The target is the PpiC domain of the chaperone SurA from Bordetella avium: PVMLALGQILVRVPEGASPDTVASLRKKAEDILARLKRGDDFASVAAASSDGPEALEGGVMGVRPIDGWPDLFVKAVSNVPAGQVSGIIQSGNGFHILKVLQ

The starting design is an 89-residue minibinder: MSLTVEEPLSAEAAIALFEKNAKPAEVARLKRVVERLGPERMKAYYGPSVRHAKSPKPYLLEIWVEDPDEGDFYQFSVFFSKEDLEAVQ

The binder's sheet lies across target Pro53, Pro70, Leu72 and Phe73, and its N-terminal loop pairs with the backbone of target Val63. Target Glu15, Glu54, Glu57, Arg64 and Asp71 add charge to the site. All structures and outcomes here are computed, not measured, with each effect inferred from a prediction of the interface. Substitutions are in the binder, and each mutant is compared with the parent sequence, the best design so far.

The first mutant combines Val5→Met, in the loop against target Val63, with Arg32→Lys, at a helix position salt-bridged to target Glu15. This variant is predicted to bind less tightly than the parent sequence. Met5 adds contact with target Met3, but the shorter Lys32 loses the bridge and binder Arg29 loosens, which may outweigh the added packing.

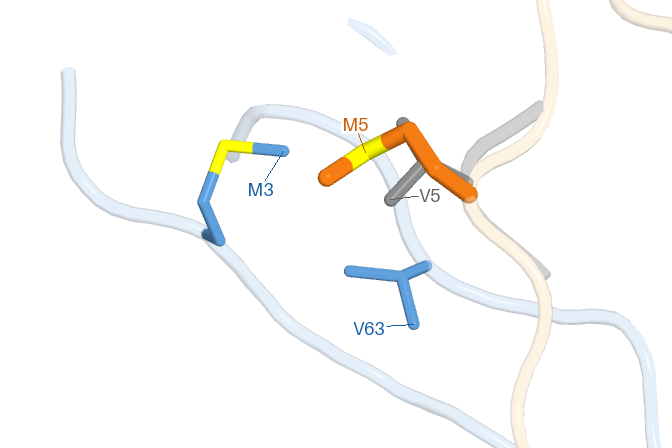
Val5→Met beside target Met3 and Val63, with the old side chain gray, the new one orange and target residues blue. In every panel, a dashed line is a polar contact in that particular model; a bond that most other predictions lack is treated as absent in the text.

Arg29→Lys alters a helix residue touching target Glu15 and Gly92, while Glu62→Ile replaces a strand residue that pairs with target Arg64 but sits near target Glu54. Under these substitutions the modelled interface becomes stronger, and both are carried forward. Lys29 keeps its salt bridge, and Ile62 lies against target Pro53 and Met61. Trading charge repulsion for nonpolar contact may help, though neither change is tested alone.

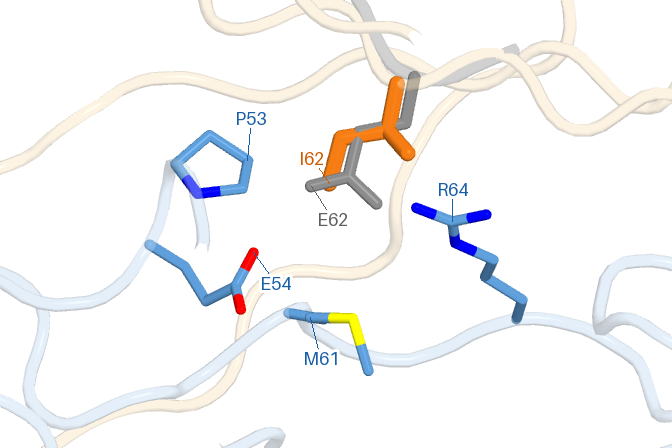
Glu62→Ile among target Pro53, Glu54, Met61 and Arg64.

In the third strand, Asp72→Ser changes a contact with target Ser91 and Gly92, and Gln75→Glu changes a residue whose backbone bonds to target Asn93. If they are introduced, binding is expected to stay about the same, so neither is kept. Ser72 gives up the Ser91 contact while Glu75 bonds to target Gln8, perhaps an even exchange.

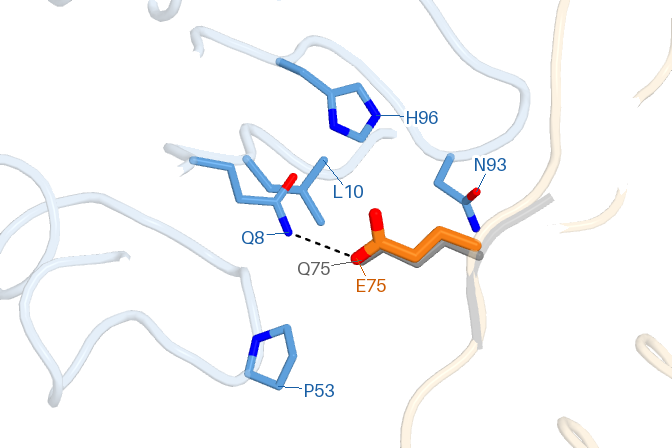
Gln75→Glu with target Gln8, Asn93 and His96.

Glu6→Asp shortens a loop residue salt-bridged to target Arg64, and Trp64→Phe shrinks a strand residue set among target Met61, Arg64, Trp69, Pro70 and Phe73. The variant is predicted to bind more tightly and becomes the parent sequence. Asp6 loses the bridge but adds a hydrogen bond to the target Val63 backbone, and Phe64 retains every neighbor except Met61. Either the extra bond or an easier fit for the smaller ring could be responsible.

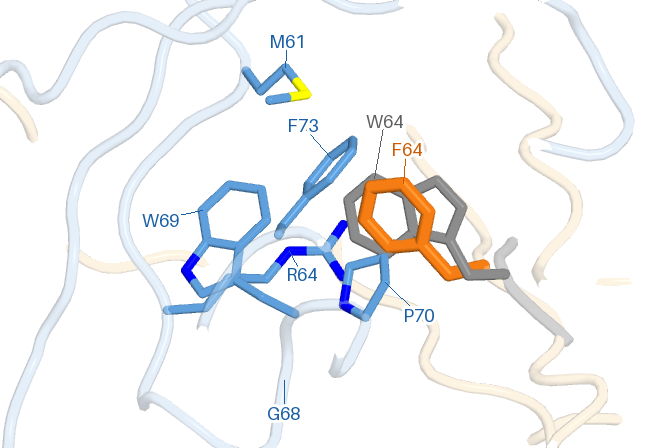
Trp64→Phe among target Met61, Arg64, Trp69, Pro70 and Phe73.

His52→Thr and Phe79→Asn replace two rings that meet target Leu56 and Glu57, with Phe79 also reaching target Pro53. Under this pair, the computed interface becomes weaker. Neither small polar replacement stays in touch with the target, suggesting that this helical patch needs covering.

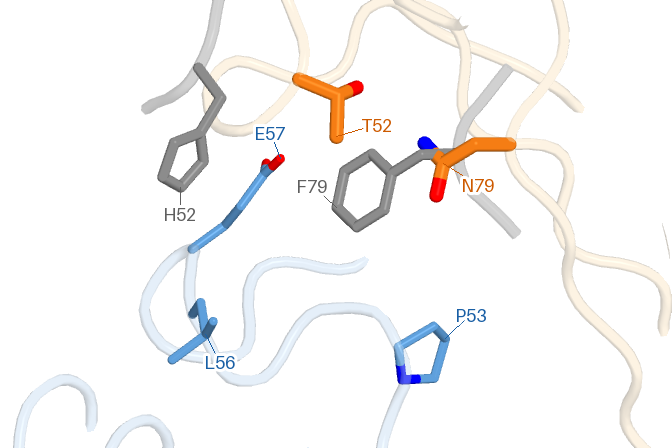
Phe79→Asn and His52→Thr near target Pro53, Leu56 and Glu57.

Thr4→Pro falls where the loop grazes target Val63, and Gln75→Met replaces an amide now bonded to target Gln8. With both introduced, predicted binding is about the same, and the parent sequence stays. Pro4 remains peripheral, while Met75 rests against Gln8, so packing may stand in for the hydrogen bond.

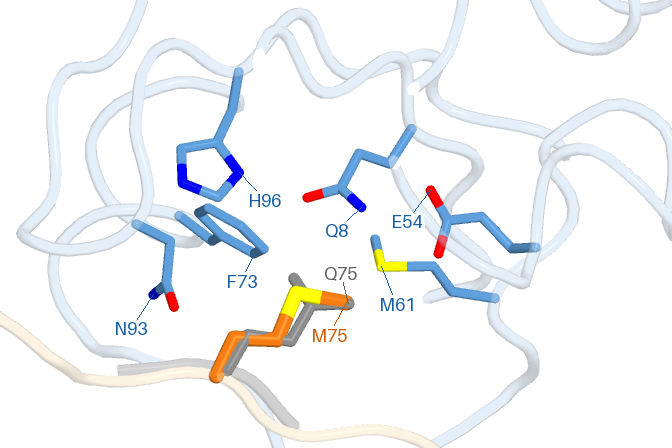
Gln75→Met with target Gln8, Met61 and Asn93.

Ile62→Glu restores the acid beside target Met61, and Gln75→Met again replaces the partner of target Gln8. This variant is expected to bind about as well as the parent sequence and is not adopted. Met75 reaches target Pro53, and Glu62 regains both attraction to target Arg64 and repulsion from target Glu54, which may offset each other.

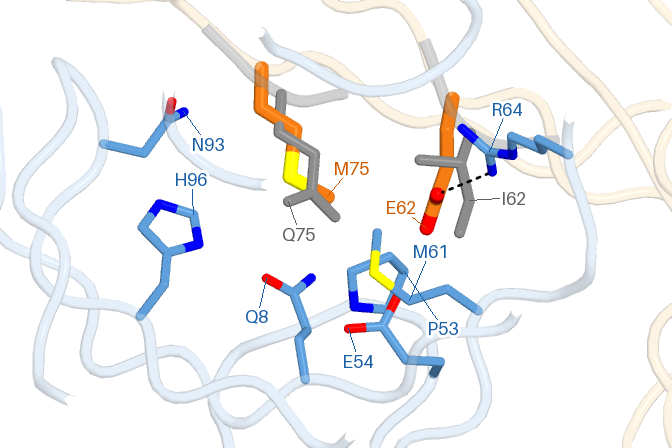
Gln75→Met and Ile62→Glu with target Gln8, Pro53, Glu54 and Arg64.

Ile62→Glu next accompanies Val50→Ser, at a loop residue whose backbone bonds to target Glu57. The modelled interface becomes neither stronger nor weaker, leaving the parent sequence in place. Ser50 keeps the bond, which needs no particular side chain, and Glu62 again pairs with target Arg64. Isoleucine therefore seems dispensable in this background.

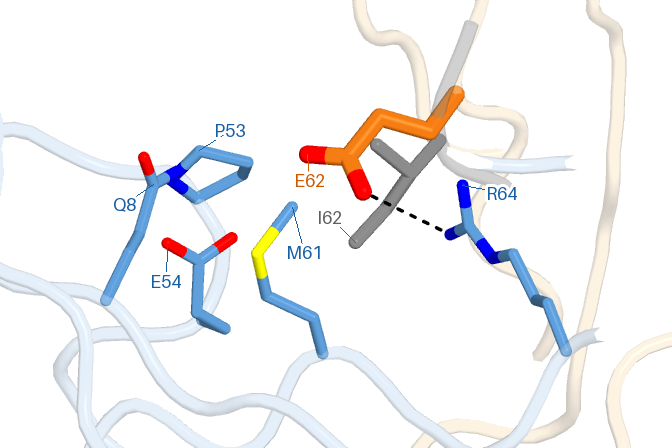
Ile62→Glu near target Glu54, Met61 and Arg64.

Asp6→Phe replaces a side chain bonded to the target Val63 backbone, and Tyr74→His changes a strand residue lying on target Gly92. If both are made, binding is predicted to weaken. Phe6 touches target Met61 and Gly62 but cannot form the side-chain bond, and His74 only brushes target Asn93. Binder Phe73 also loses its backbone bond to Gly92, so the cost could arise at either site.

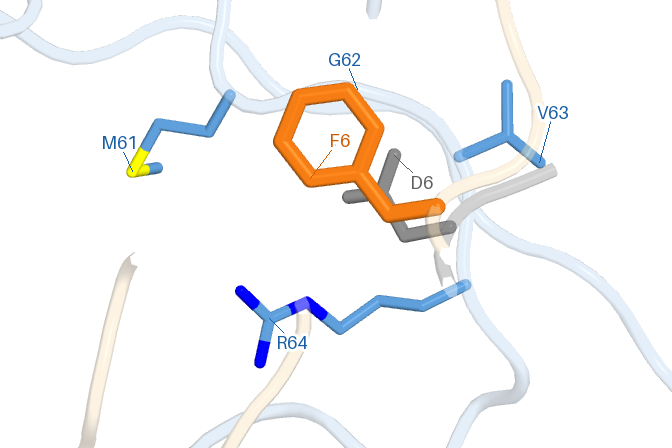
Asp6→Phe along target Met61, Gly62, Val63 and Arg64.

Thr4→Ile changes the light contact with target Val63, and Lys29→Asn shortens a side chain resting on target Glu15. The variant is expected to match the parent sequence in binding and is not kept. Both new residues only skim those partners, which suggests the old side chains contribute little here.

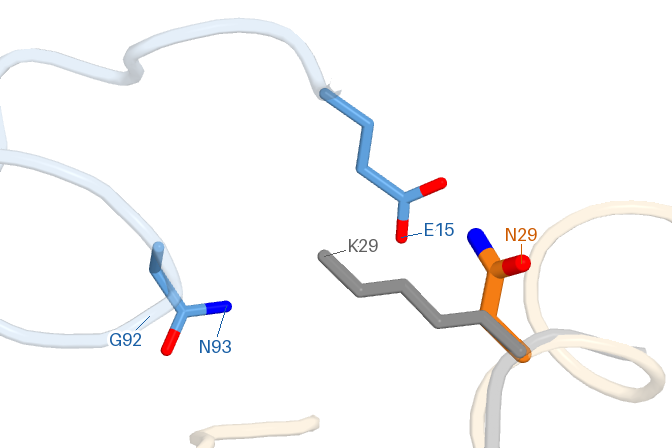
Lys29→Asn near target Glu15, Gly92 and Asn93.

Leu3→Asp replaces a loop residue nestled against target Val63 and Leu101, and Gln75→Glu charges the partner of target Gln8. Under these substitutions the predicted interface weakens. Asp3 loses its hold, while Glu75 keeps its bonds but lies near target Glu54. Since Glu75 is tolerated alongside Ser72, lost hydrophobic packing is the likelier cause, though repulsion may contribute.

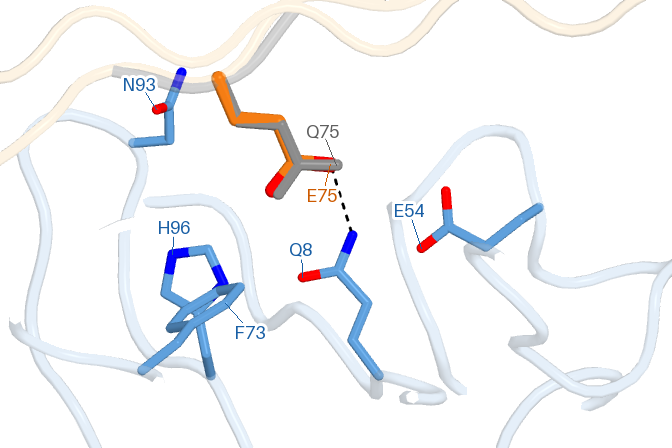
Gln75→Glu beside target Gln8, Glu54 and Asn93.

Arg51→Asn alters a loop contact with target Glu57, and Gly71→Ile adds bulk where the third strand just meets target Leu72. With both introduced, binding is predicted to weaken greatly. Asn51 keeps its contacts and adds a bond to target Leu56, while Ile71 gains nothing, so local contacts do not explain the drop. Binder Lys43 loses its bonds to the backbone of target Asp67 and Trp69, possibly because replacing glycine distorts the sheet.

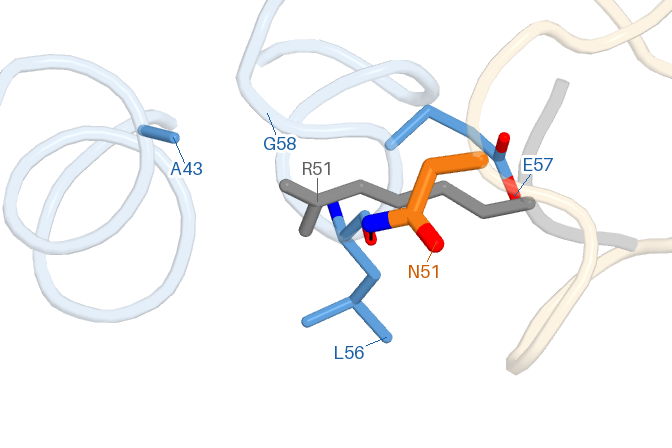
Arg51→Asn beside target Leu56, Glu57 and Gly58.

Phe73→Leu removes a ring surrounded by target Pro70, Leu72, Phe73, Ser91 and His96, and Gln75→Leu removes the amide bonded to target Gln8. This variant is expected to bind less tightly than the parent sequence. Leu73 no longer reaches His96, and Leu75 retains only its backbone bond to target Asn93. Either loss could matter.

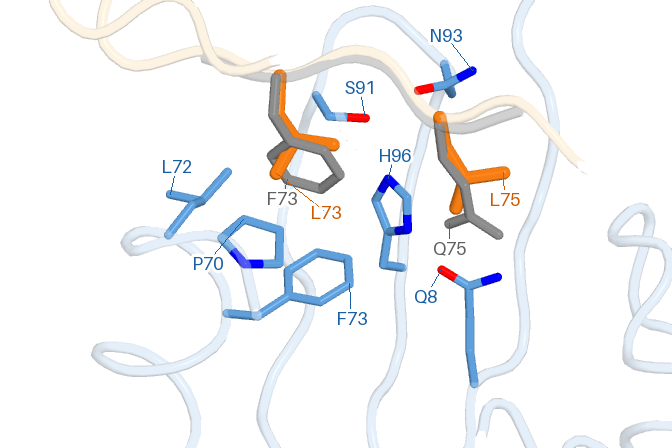
Phe73→Leu and Gln75→Leu with target Gln8, Pro70, Leu72, Phe73 and His96.

Asp6→Gln lengthens the residue against target Gly62 and Val63, and Lys29→Arg restores the original neighbor of target Glu15. The computed interface becomes slightly stronger, and both enter the parent sequence. Gln6 reaches target Arg64, while Arg29 forms a salt bridge with Glu15 and bonds to the target Gly92 backbone. Binder Thr4 also regains its backbone pairing with Val63, so the small gain may be shared.

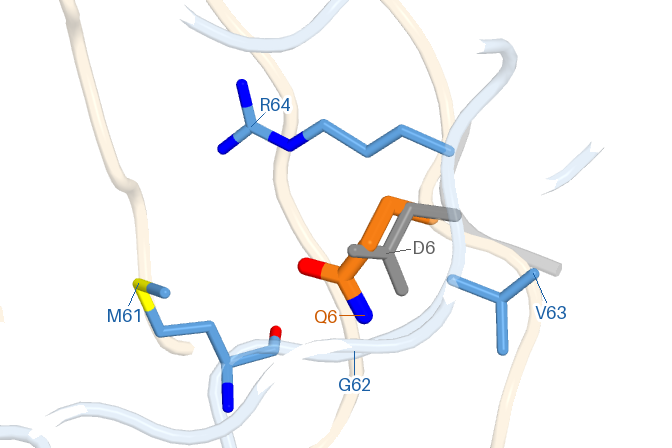
Asp6→Gln along target Met61, Gly62, Val63 and Arg64.

Thr4→Pro and Gln75→Met recur in this background, where the old residues bond to target Val63 and Gln8, respectively. If they are introduced, predicted binding stays about the same, and neither is retained. Pro4 keeps the backbone pairing and touches target Val60 and Gly62, while Met75 leans on Gln8. Both positions appear tolerant of these replacements.

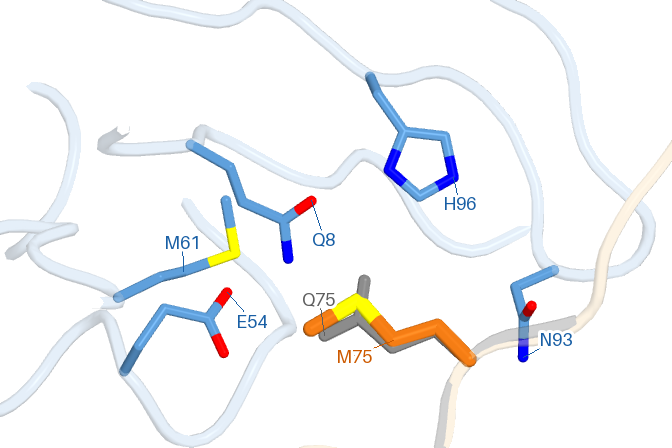
Gln75→Met near target Gln8, Glu54 and His96.

Arg32→Asn replaces a salt-bridge partner of target Glu15, and Gln75→Leu again replaces the partner of target Gln8. The variant is predicted to bind less tightly than the parent sequence. Both interactions disappear, and binder Arg29 loses contacts too. Each position has a similar change in an earlier weaker mutant, so the cause cannot be assigned to one.

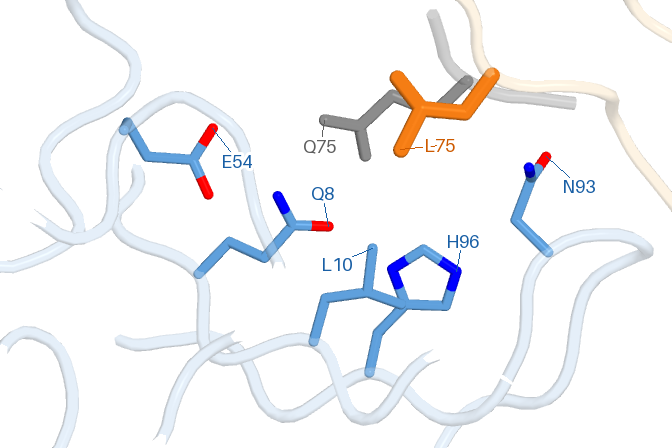
Gln75→Leu with target Gln8, Leu10 and Asn93.

The best design carries Glu6→Gln, Glu62→Ile and Trp64→Phe relative to the start. It has a confidently modelled interface and is predicted to bind far better than the starting design: MSLTVQEPLSAEAAIALFEKNAKPAEVARLKRVVERLGPERMKAYYGPSVRHAKSPKPYLLIIFVEDPDEGDFYQFSVFFSKEDLEAVQ

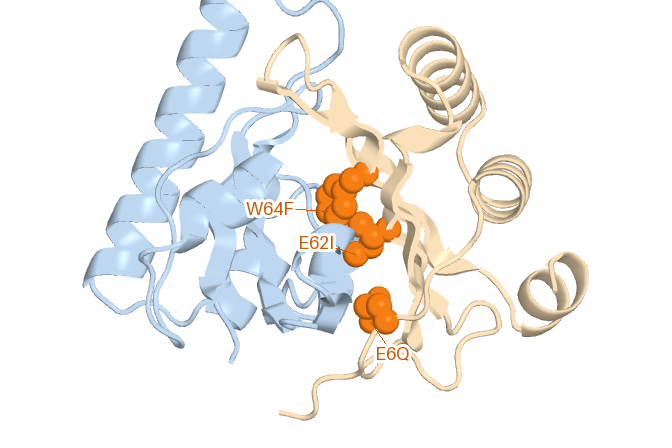
The final complex, with the target pale blue, the binder pale orange and side chains that differ from the start as orange spheres.

Against this target, the predictions favor an aromatic sheet face, with binder Phe64 and Phe73 around target Pro70, and binder Phe79 and loop residue His52 over target Leu56. They also favor a hydrophobic Leu3 near target Leu101, and a polar residue such as glutamine at binder position 6, in a loop paired with target Val63. At the rim, the preferred design sets Arg29 and Arg32 against target Glu15 and Lys43 against the backbone of target Asp67 and Trp69.

Binder positions 4, 29 and 50 allow some variety, position 62 accepts isoleucine or glutamate, and position 75 accepts glutamine or methionine. The predictions argue against shortening Arg32, placing an acid at binder position 3, phenylalanine at 6, histidine at 74 or leucine at 75, or removing the rings at 52, 73 and 79. They argue most strongly against combining Arg51→Asn with Gly71→Ile. Every mutant carries two substitutions, so these preferences for single positions remain inferences.